Client: What is the target, and where is its site?

Consultant: It is protease synthase and sporulation negative regulatory protein PAI 1, from Mycobacterium. The site spans a helix, the loop before it and neighbouring strands.

Client: Here is the target sequence: MDIAAADPLDAAELAAVAARTFPLACPASVAAEHVASFIEAHLSVTRFDEYLSNPRYVVLAARADGRIIGYAMLVRDAAESGSAELSKLYLLPDFHGKGTSSALMDAALAAAATWGAGSMWLGVNQENERAQRFYLRCGFKIRGTRTFQLGDHVENDYVLSRPISC

And here is the starting 70-residue minibinder: GIEVLDFRYIPDDPDIDVFLLVIQDESGERNMIFIYVDKNGDMDIENNSDIPLGEELRSIIENLVEEYLQ

A model of the two together, with the target as the first chain:
């Protein structure tokens, strides 16, 4: 298993992995059509082309046997020094429980450190206990809450953060 | 002392009741604690906080779970 920055040629494979993984992280209360609309709007090949071409974003791909099996996406905030956002972290189900999530997180923290970030933050759905437990084990702590729209449904997140040691 | 900021039931498993407790300690630091209650009422507390699982925290957890399951 290998983790490295994604290449612009990876956009289609990343979009395919995102389409398979995002629905598994959605609460059961979210209608399938809203999940599909989100995928089309934000996780398409075109959107991954944009993420991979814009230096504001860093996409890390985890590979097994030459295939992308998971990915993470970081957002640099050029206007806010000292922090990085972990926007996405997803694995194909067959690779859960094998340490790959921790390896992706380690790579994300290392990448954020190279651009001088002192902390990393993320939002996690209040109903996603598995993700919350994973982030706590990675050293994140709760800082607050936020909401966001997913179709006509309002989702509730906890906002978590952790320091990045130099 | 310990302040309770949120207490939630997470309906994820038919055999185990899962609760999330969010607390704030005297220093203002927030912590998340997961509680698993099986069909026999046996409680397993996953305390990832810096706060030791002492009598005060255990009493808070037991009271909240008991009130919910009543």
């Amino acid at each position: 298993m290998d983790i490295a920055a994604a290449d612009p040629l990876d956009a289609a494979e990343l979009a395919a992995v995102a389409a398979r993984t995002f629905p598994l992280a959605c609460p059961a209360s979210v209608a399938a059509e809203h999940v599909a609309s989100f995928i089309e709007a934000h996780l398409s090949v075109t959107r991954f082309d944009e993420y991979l071409s814009n230096p504001r974003y860093v996409v890390l791909a985890a590979r097994a046997d030459g295939r992308i099996i998971g990915y993470a996406m970081l957002v640099r905030d050029a206007a806010e020094s000292g922090s990085a956002e972990l926007s996405k972290l997803y694995l194909l189900p067959d690779f859960h429980g094998k340490g790959t999530s921790s390896a992706l997180m380690d790579a994300a923290l290392a990448a954020a450190a190279t651009w001088g970030a002192g902390s990393m933050w993320l939002g996690v759905n209040q109903e996603n206990e598995r993700a919350q437990r994973f982030y706590l084990r990675c050293g994140f702590k709760i800082r607050g809450t936020r909401t966001f729209q997913l179709g006509d449904h309002v989702e509730n997140d906890y906002v978590l953060s952790r320091p990045i040691s130099c | 002392g310990i302040e309770v900021l949120d207490f939630r039931y997470i309906p994820d498993d038919p055999d185990i009741d899962v609760f999330l407790l969010v607390i704030q300690d005297e220093s203002g630091e927030r912590n998340m604690i997961f509680i698993y209650v099986d069909k026999n009422g046996d409680m397993d507390i996953e305390n990832n906080s810096d706060i030791p699982l002492g009598e005060e925290l255990r009493s808070i957890i037991e009271n909240l779970v008991e009130e919910y399951l009543q």

Consultant: Every statement about binding rests on a predicted interface score, and the structures too are computed, not measured.

Client: With that binder as the baseline, what does R8Q in its first strand do?

Consultant: Predicted affinity falls. Glutamine removes a positive charge, but neither design has a reliable placement on the target, so contacts cannot explain the loss.

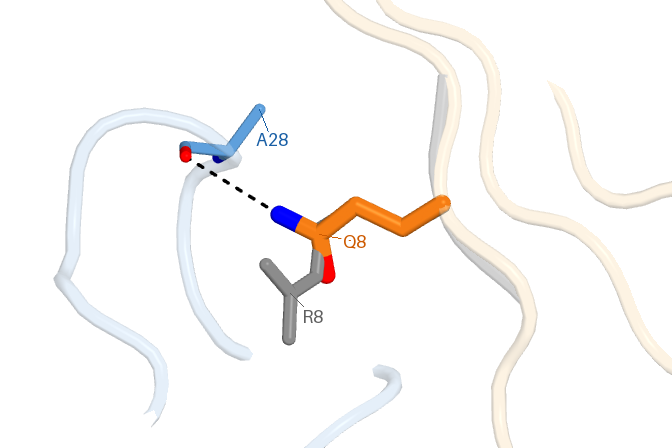
R8Q is shown near target Ala28, with the old binder laid onto the new pose, the old side chain gray, the new one orange and target residues blue. These views use one predicted model apiece and draw its polar contacts as dashes; the text follows the consensus of the predictions, so the two can differ.

Client: And V22Y, in the second strand?

Consultant: It is inferior by the score. A small branched side chain becomes a large aromatic one, and the binder's position stays uncertain.

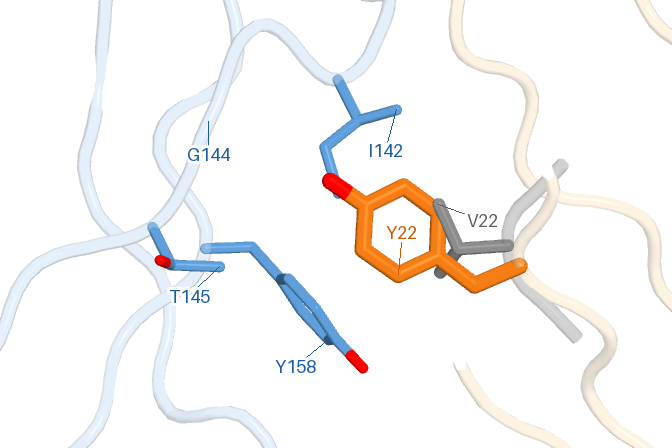
V22Y is shown with target Ile142, Gly144, Thr145 and Tyr158.

Client: What about Y36W, in the third strand?

Consultant: Predicted affinity is about level. The larger ring brings no dependable pose, and the baseline stays.

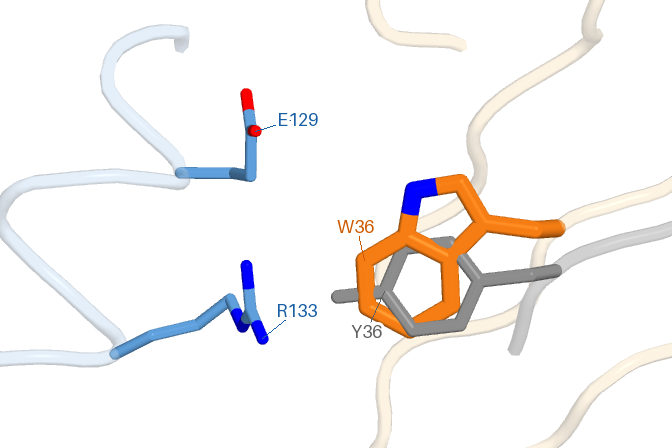
Y36W is shown with target Glu129 and Arg133.

Client: How does D6N, in the first strand, fare?

Consultant: It is expected to hurt. Asparagine keeps the size and drops the charge, but without a trustworthy pose the cause is unclear.

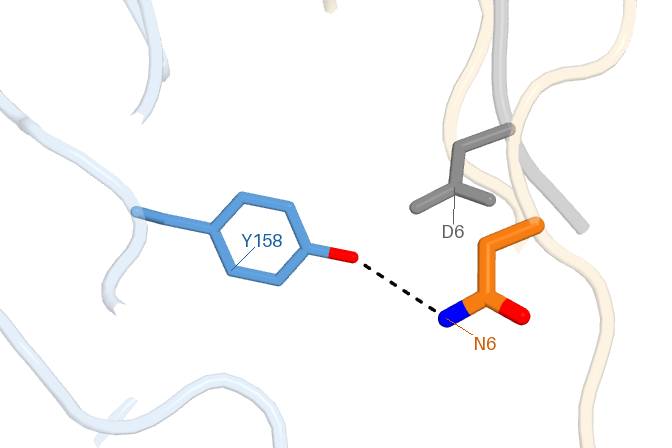
D6N is shown with target Tyr158.

Client: And F34T, in the third strand?

Consultant: Predicted affinity falls. Threonine offers much less nonpolar surface, which may matter, though neither design is placed well enough to tell.

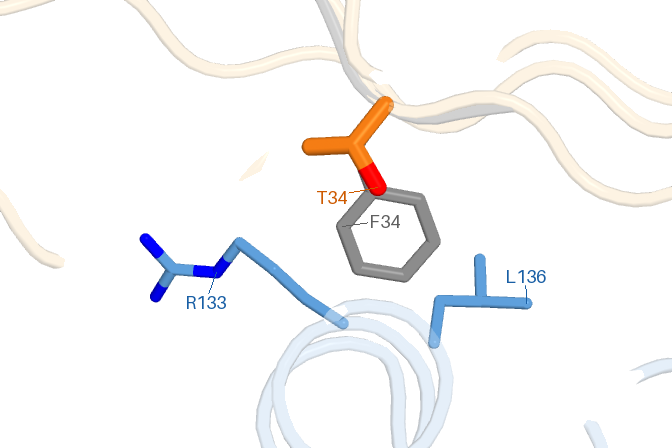
F34T is shown with target Arg133 and Leu136, the old binder laid onto the new pose.

Client: What does the loop replacement N48Y do?

Consultant: Predicted affinity rises sharply, and this design becomes the baseline. The previously uncertain binder now has a defined position, with its Tyr48 against Arg133, Leu136 and Arg137 of the target helix. The broad ring probably covers the leucine and the arginines' hydrocarbon stems as a small, polar asparagine cannot.

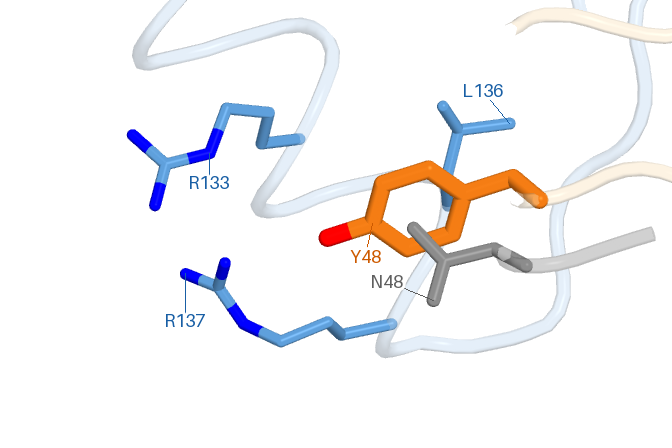
N48Y is shown with target Arg133, Leu136 and Arg137.

Client: What about L20Y, F34H and Y36K together?

Consultant: The modelled interface deteriorates greatly. In the baseline, the binder's second-strand Leu20 rests on target Tyr158, its Phe34 lies against target Glu129, Gln132, Arg133 and Leu136, and its Tyr36 hydrogen-bonds to that arginine. The variant has no reliable pose. A more polar ring and a lysine near an arginine could both be unfavorable, but no replacement is isolated.

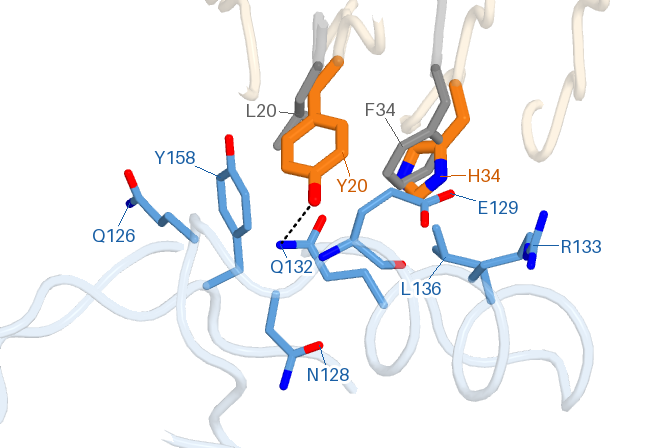
F34H and L20Y are shown with target residues including Glu129, Gln132, Arg133, Leu136 and Tyr158.

Client: And F34E alone?

Consultant: Predicted affinity falls steeply, and the placement becomes uncertain. Glutamate removes the ring from the target helix and probably puts a charge uncomfortably near target Leu136 and Glu129.

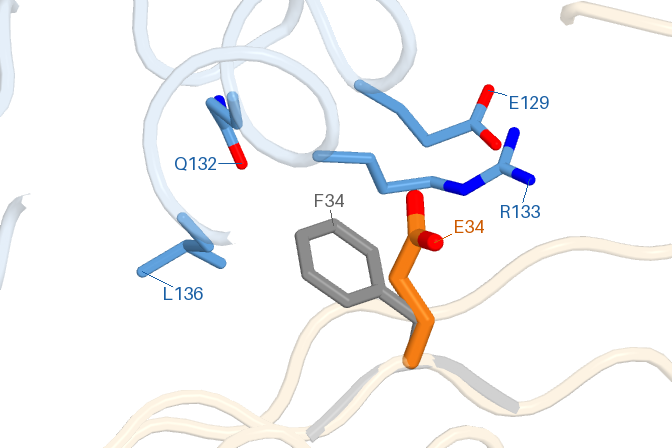
F34E is shown with target Glu129, Gln132, Arg133 and Leu136, the variant laid onto the earlier design's pose.

Client: How about N31G, in the third strand?

Consultant: It is roughly equal by the score, so it is not kept. Either residue only grazes target Ile142. Elsewhere, binder Asp50 gains contact with target Lys141, while binder Val18, Arg30 and Phe34 lose their links to target Glu129, Arg143 and Gln132, respectively.

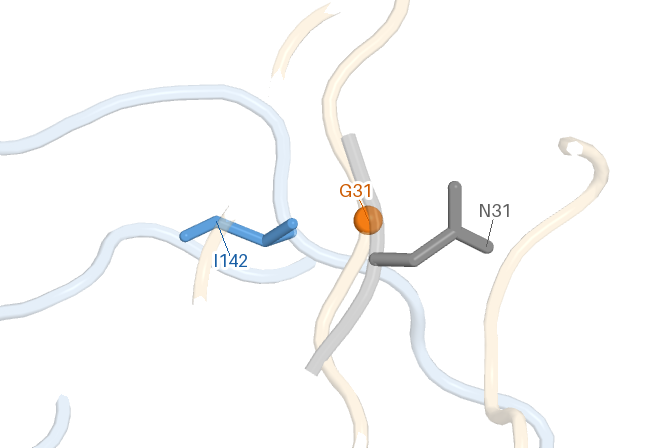
N31G is shown with target Ile142.

Client: What comes of I10R, R30H and F34Y?

Consultant: That design is far inferior by the score. In the baseline, binder Ile10 touches target Glu127, binder Arg30 hydrogen-bonds to the backbone of target Arg143, and binder Phe34 covers the helix. The new model is too uncertain to trace contacts. A buried tyrosine hydroxyl could be costly, but so could either other replacement.

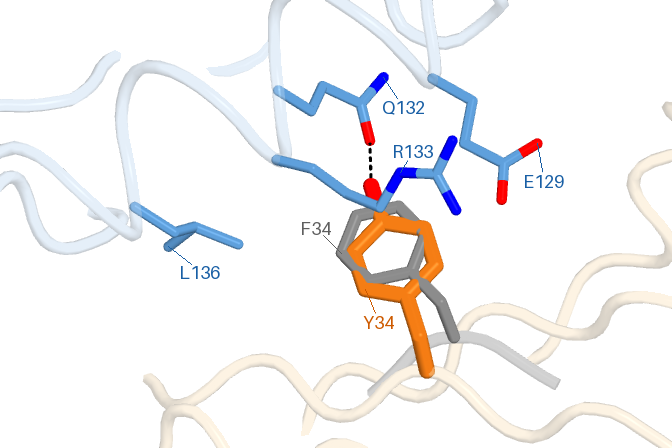
F34Y is shown with target Glu129, Gln132, Arg133 and Leu136.

Client: And L20R, R30L and M32F?

Consultant: Together they are expected to hurt. Binder position 20 leaves target Tyr158, with the arginine touching target Glu129 and hydrogen-bonding to Gln132 and the Gln126 backbone. Binder position 30 trades its hydrogen bond for contact with target Ile142. In the third strand, binder Phe32 meets the same target residues as methionine: Gln132, Leu136, Ile142 and Tyr158.

Binder Arg8 and Asp12 gain salt bridges, but Arg8 lets go of target Gln126, and binder Asp6 loses its hydrogen bond to target Tyr158. New polar contacts do not guarantee a better prediction.

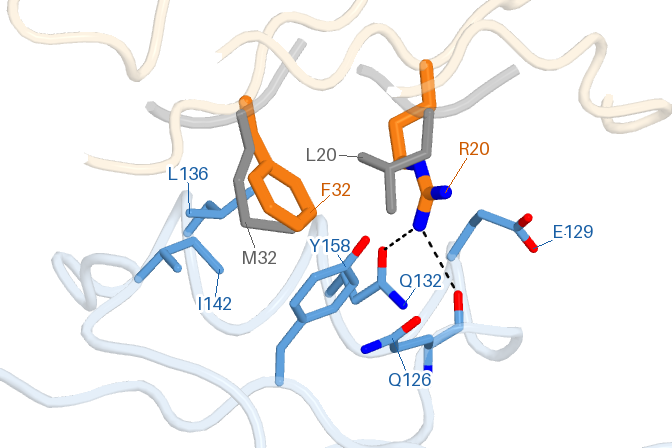
M32F and L20R are shown with target Gln126, Glu129, Gln132, Leu136, Ile142 and Tyr158.

Client: What about D6W, N31Y and E46D?

Consultant: Predicted affinity falls a long way, and no dependable pose remains. The baseline has binder Asp6 bonded to target Tyr158, binder Asn31 brushing target Ile142, and the binder's fourth-strand Glu46 salt-bridged to target Arg133. Bulky rings may crowd the interface, and a shorter acid may not reach, but these effects cannot be separated.

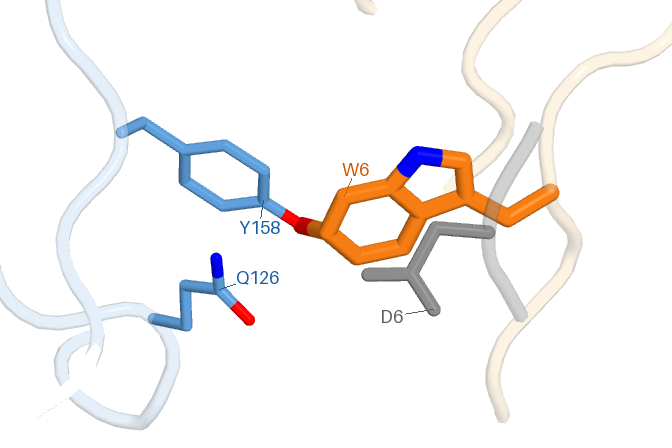
D6W is shown with target Gln126 and Tyr158.

Client: How do D12E, R30L and N31G fare?

Consultant: The modelled interface improves, and all three enter the baseline. Binder Asp12, in a loop, hardly reaches target Glu127, whereas the longer Glu12 forms a salt bridge with target Arg133. Binder Leu30 lies against target Ile142 and Arg143 in place of the old hydrogen bond, and binder Gly31 still just skims Ile142.

Among other shifts, binder Arg8 pairs with target Glu129, and binder Asp50 meets target Lys141. N31G alone changes little, which points toward the other replacements or the combination.

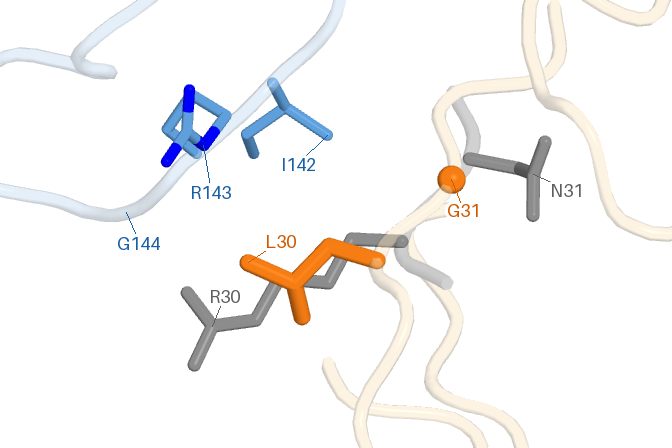
R30L and N31G are shown with target Ile142, Arg143 and Gly144.

Client: What do I10V, M32L and F34W do?

Consultant: They are expected to hurt badly. Binder position 10 keeps its contact with target Glu129, but position 32 loses target Gln132 and position 34 loses target Leu136. All three stay hydrophobic, so shape seems to matter, though no single replacement can be blamed.

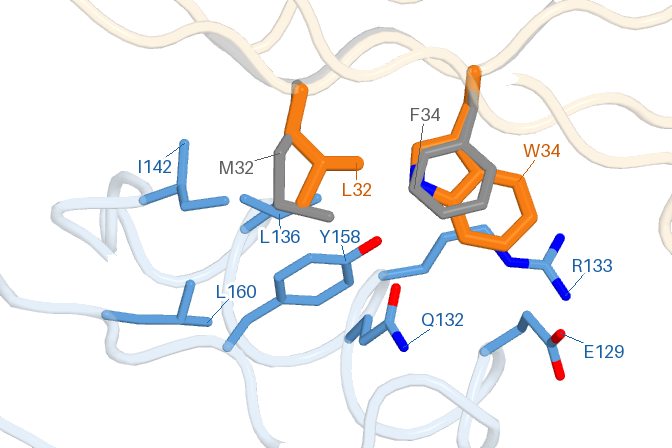
M32L and F34W are shown with target residues including Gln132, Arg133, Leu136, Ile142 and Tyr158.

Client: And Y36D?

Consultant: It is superior by the score and becomes the baseline. Tyrosine's hydrogen bond to target Arg133 gives way to a salt bridge. Binder Glu46 also pairs with that arginine, while binder Glu12 releases it. A complementary charge appears more useful here than a ring, consistent with tryptophan making little difference earlier.

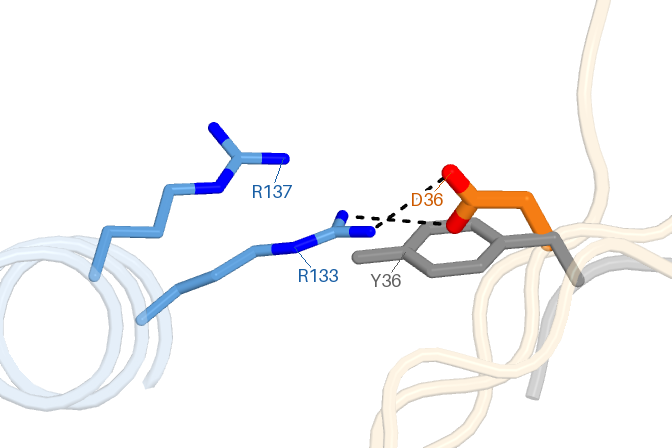
Y36D is shown with target Arg133 and Arg137.

Client: What about F34D?

Consultant: Predicted affinity falls. Aspartate forms a salt bridge with target Arg133 but gives up the ring's packing against that residue and Leu136. Binder Glu46 also loses its bridges to target Arg133 and Arg137, and binder Asp6 its bond to target Tyr158. As with threonine and glutamate, the likely cost is lost nonpolar coverage, which new contacts elsewhere do not repay.

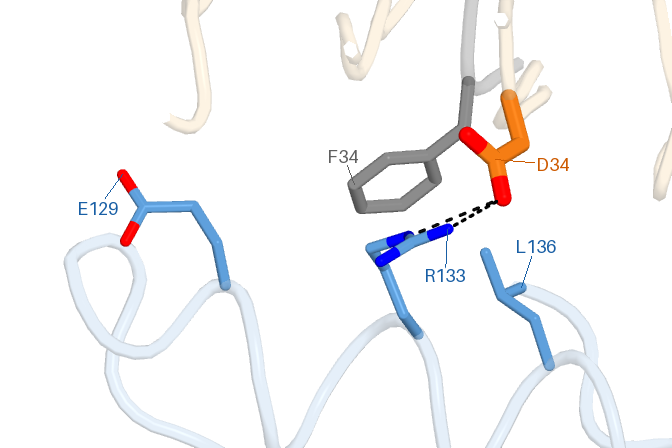
F34D is shown with target Glu129, Arg133 and Leu136.

Client: And D25N, E26D and M32F?

Consultant: The modelled interface deteriorates. Binder positions 25 and 26, in the second strand and following loop, make no lasting target contact before or after. Binder Phe32 keeps methionine's partners, so the contacts do not explain the result. Flexible methionine may fit better, but M32F never appears alone.

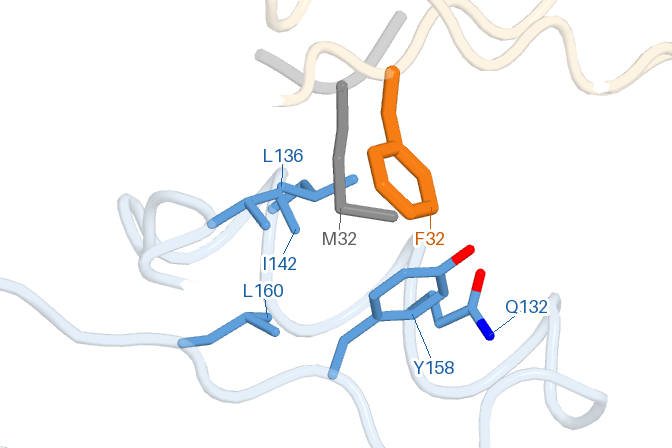
M32F is shown with target Gln132, Leu136, Ile142, Tyr158 and Leu160.

Client: Which design is best overall?

Consultant: The one carrying D12E, R30L, N31G, Y36D and N48Y. It is far superior to the start by the score, and its interface is confidently predicted.

Its sequence is: GIEVLDFRYIPEDPDIDVFLLVIQDESGELGMIFIDVDKNGDMDIENYSDIPLGEELRSIIENLVEEYLQ

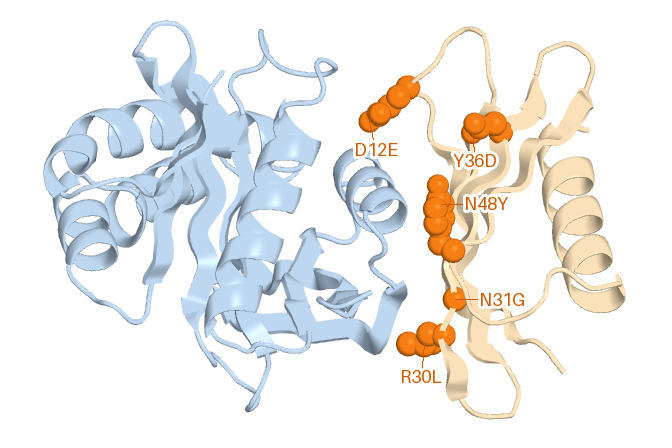
The final complex is shown with the target pale blue, the binder pale orange and side chains that differ from the start as orange spheres.

Client: So what does this target want from a binder?

Consultant: The predictions favor a closely fitted nonpolar centre around target Leu136, Ile142 and Tyr158. Binder Tyr48 and Phe34 have the clearest support from single replacements, with Met32 and Leu30 extending the patch.

Around it, they favor acids facing the target's basic residues: binder Asp36 and Glu46 at target Arg133, Glu46 also at Arg137, and, in the final model, binder Glu12 and Asp50 at target Arg130 and Lys141, respectively. On the first strand, binder Asp6 hydrogen-bonds to target Tyr158, while binder Arg8 and Ile10 meet target Glu129.

They disfavor small polar or acidic residues at binder position 34, even when a salt bridge forms. Less certainly, since those replacements come in groups, they disfavor reshaping binder Met32 or enlarging binder Phe34.